Researcher: The target is a YhbY family RNA-binding protein from a Clostridiales bacterium: MELKGKQRAYLRSLANNLDTILYVGKDGITDNIIREANDLLDKRELIKCAVQQNAPLSAKEAIIELCDRTSASPVQTIGRRFTIYRQNEEEPVITLP

The starting antibody Fv, with heavy (HC) and light (LC) chains each numbered sequentially, is: VH: QVQLVQSGAEVKKPGSSVKVSCKASGGSIGNFKISWVRQAPGQGLEWMGWIIPVYGKTNYAQKFQGRVIITADESSNTAYMELNSLKSEDTAVYYCAKLNETGPGDGDDDEINALLIWGQGTMVTVSS VL: DIVLTQTPLSLPVSLGDQASISCRSSQSLLYSDGYTYLHWYLQKPGQSPKLLIYKVSNLFSGVPDRFSGSGSGTDFTLKISRVEAEDLGVYFCSQTDDIGRLTFGAGTKLELK

Predicted structure:
């Protein structure tokens, strides 16, 4: 759950090549968004998200709430985009240093 | 380097359907957002929709809602666009293209959100 | 839907002329992140479109500096300082919204008179 400095730096290097696959809209972090995030984290472990222009919270606020609700680890926030990580302990995809 | 290669030209009758494939190389389609864009002869470009293959989530332009189905198969690294109930005005070249959120510069300073990588196009002719 | 209106639709030129193409949006393209995702593509005969200019004024890699883009809000312009034969084709403006949806202008055909 808690990322070490080397682990976070490695995940940030991977995230540079990710496109946004989860969008937070006008209703913020809904139960549906949490379910979508859990499914995507299970498949990819590392996902990039964005808050839309009409969202009621910033990317910095969204990463905190979504990580809390999904037990994911925050990786980075850049502008309206944010990246989160959660290991799939049963079928790991990413090997952390 | 990412490349997109599309299936060959098709001739279809009105009322039928067409399914165009778009195979990626140089990267996993699961990391992409793939758009489909069409161009009737001598006309402009029309965005049809996109797919996020890792999730299967789609977003369609209103004009094509109910007629277009965009899918992806990660095991074959291929996206598909199916257009149903074809009419003669659907005669067009159909392109797949990858939306790139970042360009050639530094990370967050070079956000572009543009279609950088395009397939070669697939001509679909609808005639009776 | 955001509508992009290009003028002119046809632009006959001689080689060495300056060319100017206009794109007008039905609504402001300025987003809360401070960016405007208004792009220009060139499509040569028999080819797929290629990105020339992104975010109003940034030349894409490999694009000659005779191309320039300008504008803000709803009004945008692409200029070519001296047209060369390789510049002939159809120019499209496009916009991308905050979830990756696009619209295109109708295109401007740059052709020899």
């Amino acid at each position: 759950m808690e990322l070490k400095g080397k682990q976070r730096a490695y995940l940030r290097s991977l995230a540079n090549n990710l496109d946004t696959i989860l969008y937070v809209g006008k209703d913020g972090i809904t139960d549906n968004i949490i379910r979508e995030a859990n499914d995507l984290l299970d498949k990819r472990e590392l996902i990039k998200c964005a808050v839309q222009q009409n969202a009621p919270l910033s990317a910095k606020e969204a990463i905190i709430e979504l990580c809390d609700r999904t037990s994911a680890s925050p990786v980075q926030t850049i502008g309206r985009r944010f990246t989160i990580y959660r290991q799939n302990e049963e079928e790991p995809v990413i090997t952390l240093p | 380097q990412v490349q997109l290669v599309q299936s060959g030209a098709e001739v279809k009758k009105p009322g039928s359907s067409v399914k165009v494939s778009c195979k990626a190389s140089g990267g996993s389609i699961g990391n992409f957002k793939i758009s489909w864009v069409r161009q009737a002869p001598g006309q402009g470009l029309e965005w049809m929709g996109w797919i996020i293959p890792v999730y299967g989530k789609t977003n369609y332009a209103q004009k094509f809602q109910g007629r277009v189905i965009i899918t992806a198969d990660e095991s074959s690294n291929t996206a598909y666009m199916e257009l149903n109930s074809l009419k003669s005005e659907d005669t067009a070249v159909y392109y797949c293209a990858k939306l790139n959120e970042t360009g050639p510069g530094d990370g967050d300073d070079d956000e572009i959100n543009a279609l950088l990588i395009w397939g070669q196009g697939t001509m679909v002719t609808v005639s009776s | 839907d955001i509508v992009l209106t290009q003028t002119p639709l046809s632009l006959p030129v001689s080689l060495g002329d300056q060319a100017s193409i206009s794109c007008r949006s039905s609504q402001s393209l300025l987003y809360s992140d401070g960016y405007t995702y208004l792009h220009w593509y060139l499509q040569k005969p028999g080819q797929s479109p290629k990105l020339l200019i992104y975010k109003v004024s940034n030349l894409f890699s490999g694009v000659p500096d005779r191309f320039s883009g300008s504008g803000s809000g709803t009004d945008f312009t692409l200029k070519i300082s001296r047209v060369e034969a390789e510049d002939l084709g159809v120019y499209f403006c496009s916009q991308t919204d905050d979830i990756g949806r696009l619209t295109f202008g109708a295109g401007t055909k740059l052709e020899l008179k």

Modeller: All structures and binding effects here are computed, and none has been tested experimentally.

Researcher: True or false: with LC S32T and D98N, predicted binding falls below the starting design's.

Modeller: True, far below. Originally, LC S32 rests against target Q53, while LC D98 contacts target Q52 and hydrogen-bonds with Q53 and R80. The mutant has no reliable pose, so neither substitution can be singled out.

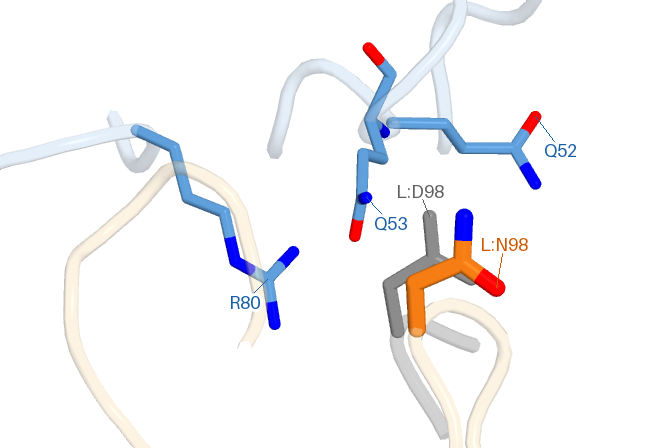
LC D98N overlaid on the earlier pose near target Q52, Q53 and R80, with the old side chain gray, the new orange and the target blue. The close-ups each come from a single predicted structure, whose polar contacts are dashed; the text counts only contacts that most of the models share.

Researcher: Do HC N31D and LC D98L improve recognition of the target?

Modeller: No, predicted recognition worsens sharply. HC N31 only grazes the target. Leucine removes LC D98's polar side chain, a possible cause, but the new contacts are uncertain.

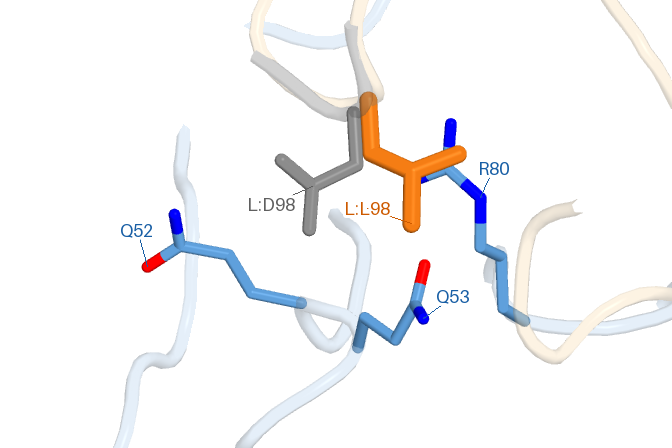
LC D98L overlaid on the earlier pose near target Q52, Q53 and R80.

Researcher: Is the mutant with HC G30V, HC Y55V and LC Y31V an improvement?

Modeller: No, a predicted regression. HC Y55 hydrogen-bonds to target E36 and lies against L40, while LC Y31 meets target Q53. Valines may be too short for those contacts, though the mutant cannot be placed confidently.

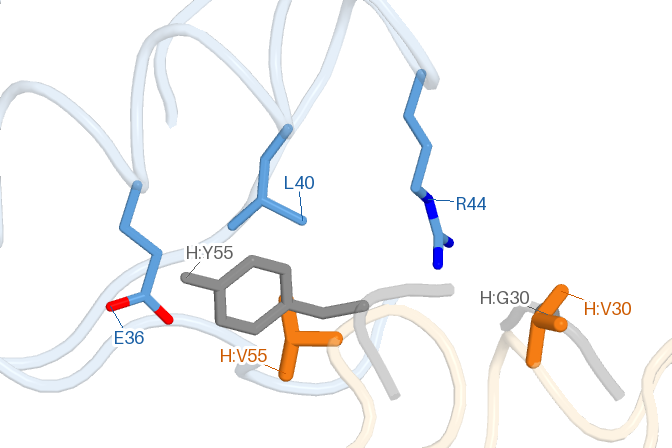
HC Y55V and G30V with target E36, L40 and R44.

Researcher: Would HC E111R and LC L102V compromise the binder's hold?

Modeller: Unlikely; the hold is predicted to tighten, making this the best design so far. HC E111's salt bridges to target R80 and R81 give way to an arginine lying against R81 despite their like charges, which hardly explains the gain. LC 102 makes no lasting contact either way. Shifts elsewhere may help: HC V54 now meets target L40 and K43, and HC Y55 hydrogen-bonds to target I21's backbone instead of E36.

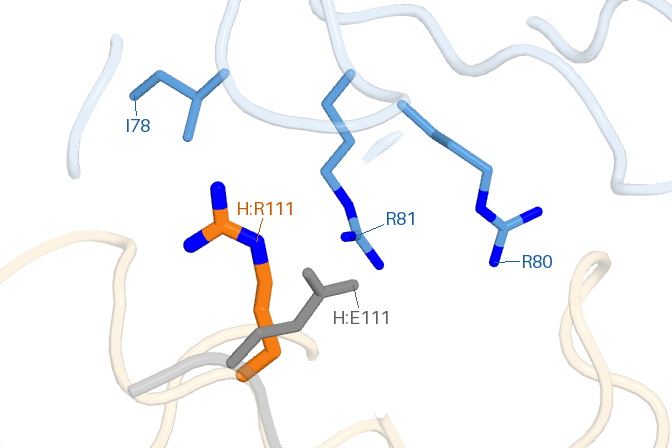
HC E111R with target I78, R80 and R81.

Researcher: Is the HC F32Y and D109Y version a better binder than that?

Modeller: No, it is predicted to be much poorer. Neither original residue steadily touches the target and the mutant's pose is uncertain, so contacts offer no explanation.

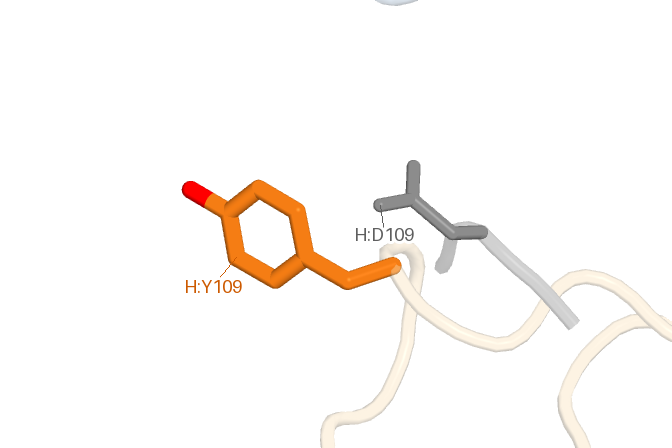
HC D109Y, with no target residue close enough to draw.

Researcher: Do HC D106G and LC D98E leave binding intact?

Modeller: Yes, and predicted binding improves greatly, so both are kept. LC E98 retains aspartate's salt bridge to target R80 and hydrogen bond to Q53's backbone, and the longer side chain adds packing against Q53. HC G106 brushes target N16 and N17, and neighbouring HC G107 gains a backbone hydrogen bond to N17, perhaps through added flexibility. Either gain could offset the lost bridge between HC K98 and target D19.

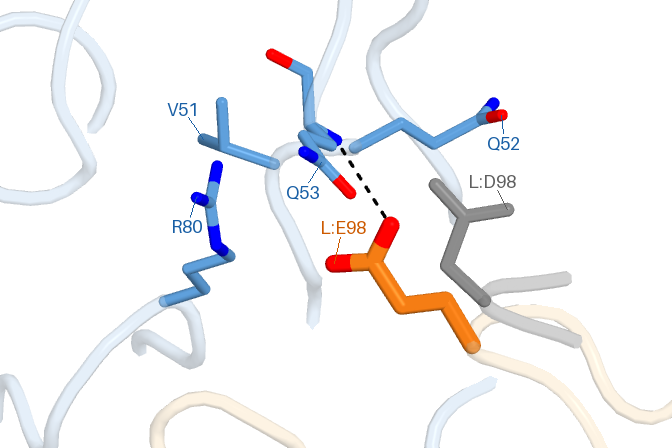
LC D98E with target V51, Q52, Q53 and R80.

Researcher: True or false: with HC R111N, LC S32G and LC I99L, binding falls short of the best design so far.

Modeller: True, by a wide predicted margin. HC R111 lies against target R81, and LC I99 against target Y23 and Q52. Reshaping them may spoil that fit, but no dependable pose confirms it.

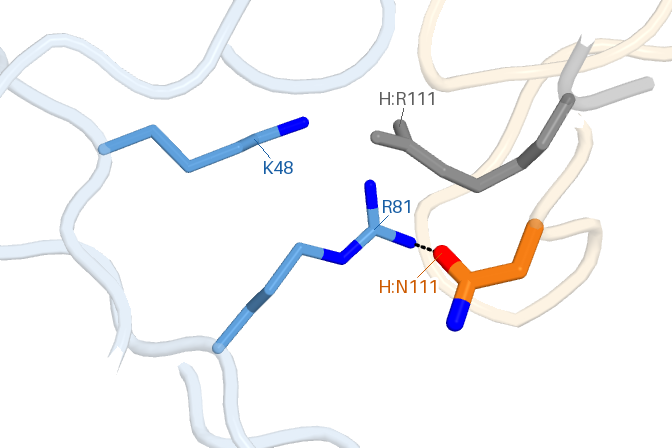
HC R111N with target K48 and R81.

Researcher: Do HC N100S and D109Y confer better recognition?

Modeller: No, modelled recognition is far worse. With no persistent target contact at either position beforehand and no trustworthy pose afterwards, the cause is unclear.

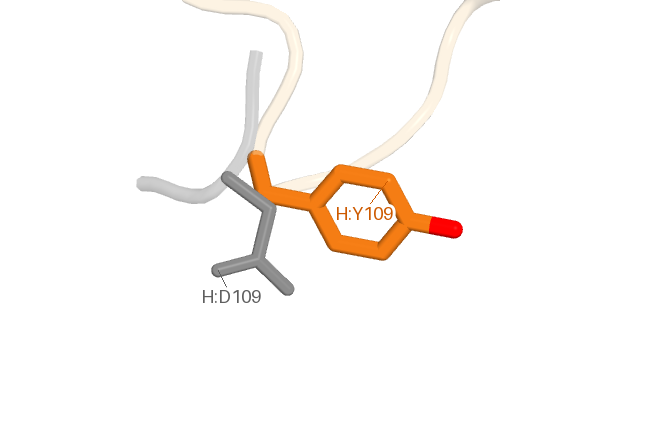
HC D109Y overlaid on the earlier pose, with no target residue close enough to draw.

Researcher: Does HC D109Y with LC S32P represent an improvement?

Modeller: No; predicted binding is about the same, so neither is adopted. HC Y109 reaches target I78, which aspartate did not, and LC P32 meets target Q53, whereas serine only skimmed R80. HC D108 also engages target R81. Extra contacts need not bring a net benefit.

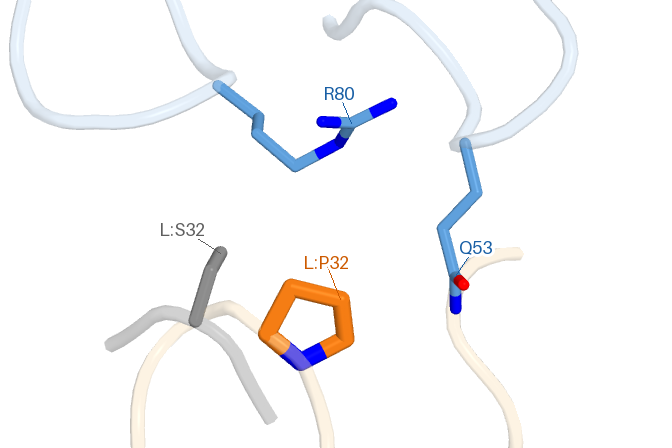
LC S32P with target Q53 and R80.

Researcher: Would HC K57H and G107Y weaken the hold?

Modeller: Yes, severely, according to the prediction. HC K57 forms a salt bridge with target E36, which a mostly neutral histidine would probably lose. Tyrosine might also distort the turn where HC G107 bonds to target N17. Both are inferences, as the pose is unresolved.

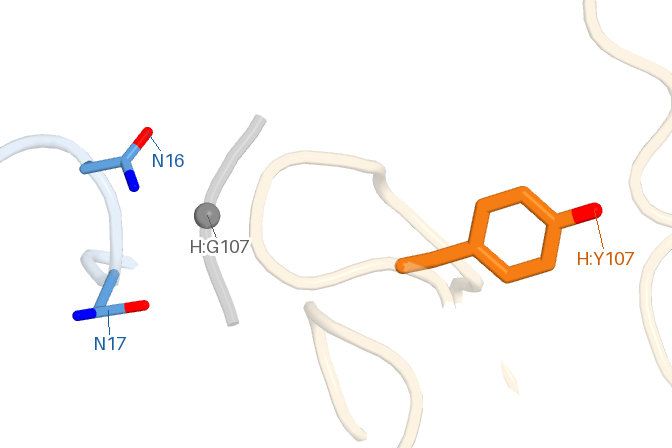
HC G107Y overlaid on the earlier pose near target N16 and N17.

Researcher: Do HC D109Y, LC Y31D and LC S32P make a better binder?

Modeller: Yes, it is predicted to bind better, and all three carry forward. LC P32 again meets target Q53, while HC 109 and LC 31 lack steady contacts before and after. Since the other two substitutions were neutral together, LC Y31D makes the difference in this setting. Its negative charge may suit the region around target R80.

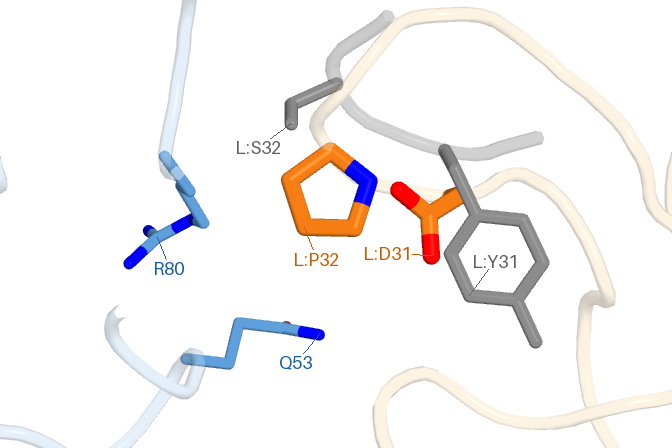
LC S32P and Y31D with target Q53 and R80.

Researcher: Is binding preserved with HC Y55I and LC E98Q?

Modeller: No, predicted binding is badly impaired. HC I55 still touches target L40 but loses tyrosine's contacts with I21 and E36, including the hydrogen bond. LC Q98 keeps glutamate's contacts, while HC D108 loses its bridge to target R81. The missing tyrosine is a plausible cause, though it is not isolated.

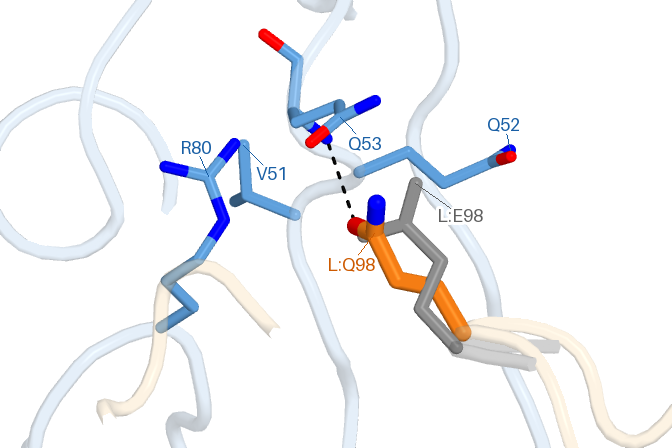
LC E98Q with target V51, Q52, Q53 and R80.

Researcher: True or false: with HC K57R and LC I99Q, the mutant binds less well than the best design so far.

Modeller: True, much less well in the prediction, and without a clear pose. Arginine keeps the charge facing target E36 but changes the geometry, and glutamine puts a polar group where isoleucine fits against target Y23 and Q52. Either could hurt.

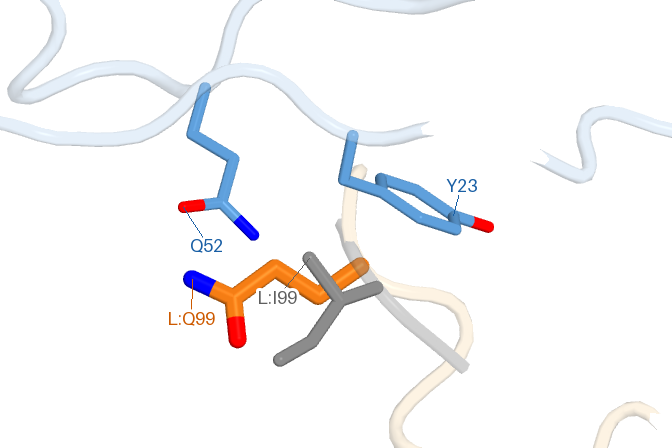
LC I99Q with target Y23 and Q52.

Researcher: Does recognition improve with HC N100S, G103L and N113D?

Modeller: No, computed recognition drops steeply. None of the original residues has a stable target contact. HC S100 now grazes target D19, HC L103 stays unengaged, and HC D113 and E101 form salt bridges with target R81 while HC D108 loses its own. The acids may compete for that arginine.

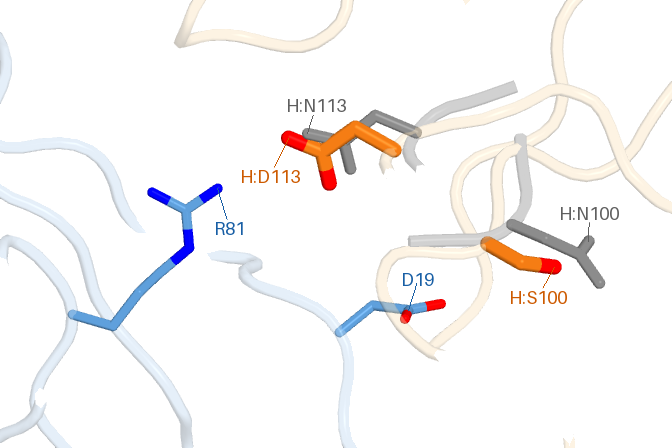
HC N113D and N100S with target D19 and R81.

Researcher: Is HC F32Y with A114V an improvement?

Modeller: Yes, a predicted improvement, and both are kept. Unlike phenylalanine, HC Y32 rests against target D19, while HC 114 still makes no steady contact. HC K33 gains a hydrogen bond to target T20's backbone, and LC P32 reaches target R80. HC F32Y fared badly alongside D109Y earlier, so any benefit seems to depend on context.

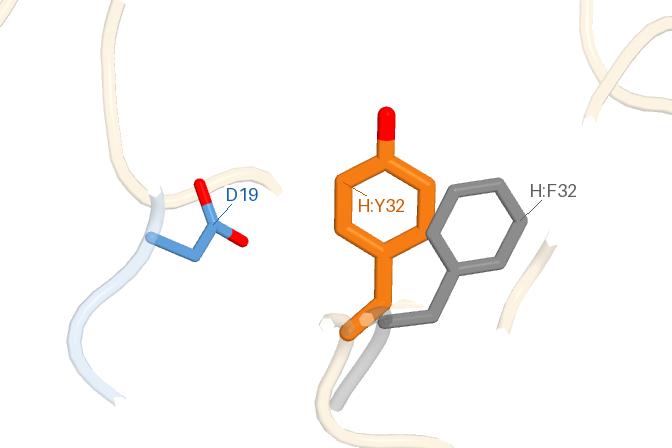
HC F32Y with target D19.

Researcher: Would HC E101L and LC E98M compromise the hold?

Modeller: Yes, it is expected to loosen greatly. HC E101 hydrogen-bonds to target T20's side chain and backbone, and LC E98 pairs with target R80. Nonpolar side chains cannot make those bonds, a likely explanation, although the mutant's placement is uncertain.

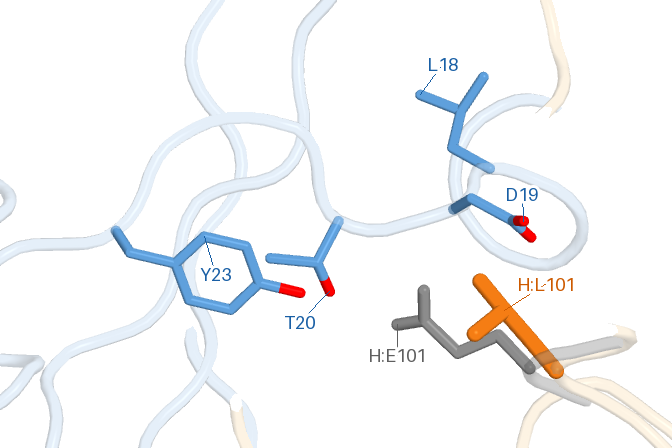
HC E101L overlaid on the earlier pose near target L18, D19, T20 and Y23.

Researcher: Is the HC Y55Q and LC P32V version a better binder?

Modeller: No, a far poorer one in the model. HC Q55 hydrogen-bonds to target D39 and E36's backbone but gives up tyrosine's bond to I21. LC V32 keeps proline's contact with target R80 but loses Q53. HC Y32, K33 and K57 also lose contacts, suggesting a wider disturbance.

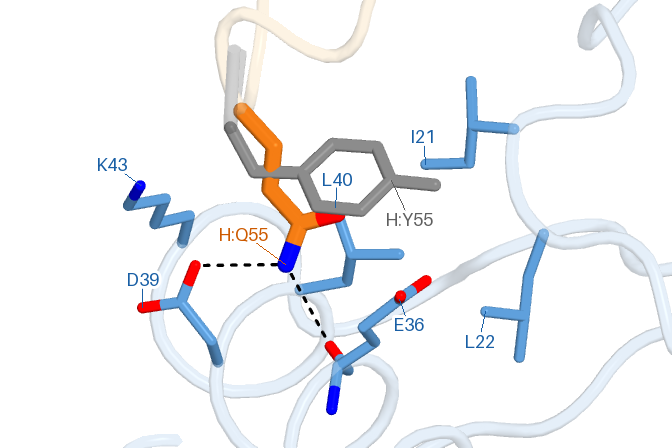
HC Y55Q with target I21, E36, D39 and L40.

Researcher: Do HC N31R, Y55H and D108K leave binding intact?

Modeller: No, predicted binding suffers heavily. HC R31 loses asparagine's hydrogen bond to target R44, and HC H55 bonds to target E36 instead of I21. HC K108 still touches target I78 but forfeits the salt bridges to K48 and R81. Reversing that charge probably hurts, though its share is unknown.

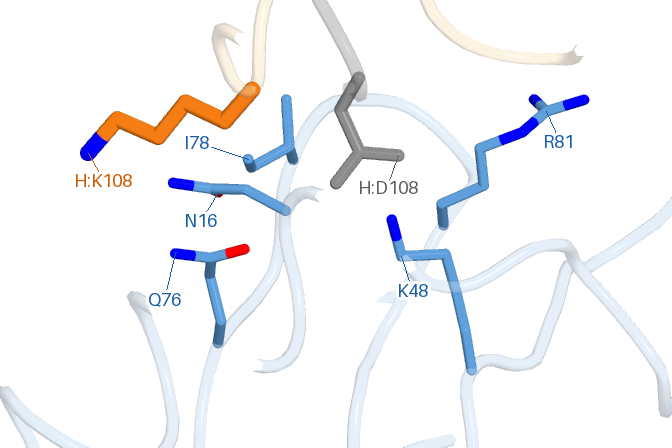
HC D108K with target K48, I78 and R81.

Researcher: Which design is best overall?

Modeller: The one carrying HC F32Y, D106G, D109Y, E111R and A114V with LC Y31D, S32P, D98E and L102V. It has a confidently modelled interface and is predicted to bind far better than the start: VH: QVQLVQSGAEVKKPGSSVKVSCKASGGSIGNYKISWVRQAPGQGLEWMGWIIPVYGKTNYAQKFQGRVIITADESSNTAYMELNSLKSEDTAVYYCAKLNETGPGGGDYDRINVLLIWGQGTMVTVSS VL: DIVLTQTPLSLPVSLGDQASISCRSSQSLLDPDGYTYLHWYLQKPGQSPKLLIYKVSNLFSGVPDRFSGSGSGTDFTLKISRVEAEDLGVYFCSQTDEIGRVTFGAGTKLELK

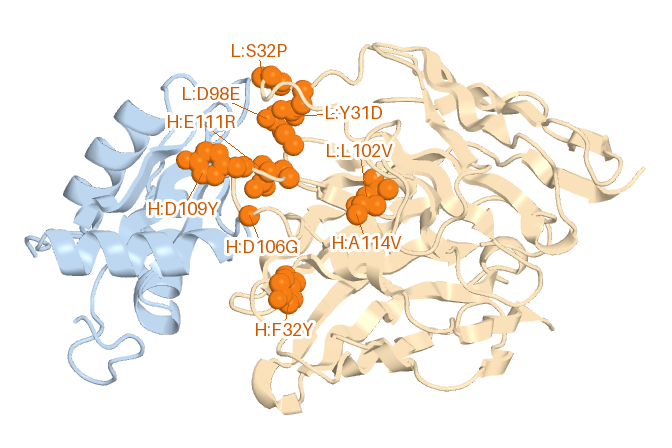
The final complex, with the target pale blue, the binder pale orange and the substituted side chains as orange spheres.

Researcher: What does this target want from a binder?

Modeller: The predictions favor well-placed acids facing its basic residues: LC D31 and E98 at target R80, HC D108 at target K48 and R81, and HC E74 at target R44. Charge alone is a poor guide, since HC R111 is accommodated beside target R81, while the mutant adding HC D113 there fares badly.

They also favor tyrosine at HC 55, which combines packing against target E36 and L40 with a bond to I21's backbone. Polar partners include HC E101 for target T20, HC K33 for target T20 and Y23, HC N31 for target R44, and HC K57 for target E36. Nonpolar packing comes from HC I52 at target I21, HC V54 at target L40, LC P32 at target Q53, and LC I99 at target Y23.

They argue against replacing HC Y55, HC K57 or LC I99, removing the acids at LC 98, HC 101 or HC 108, and adding bulk at HC G107. Each caution comes from mutants with several substitutions, so individual blame remains an inference.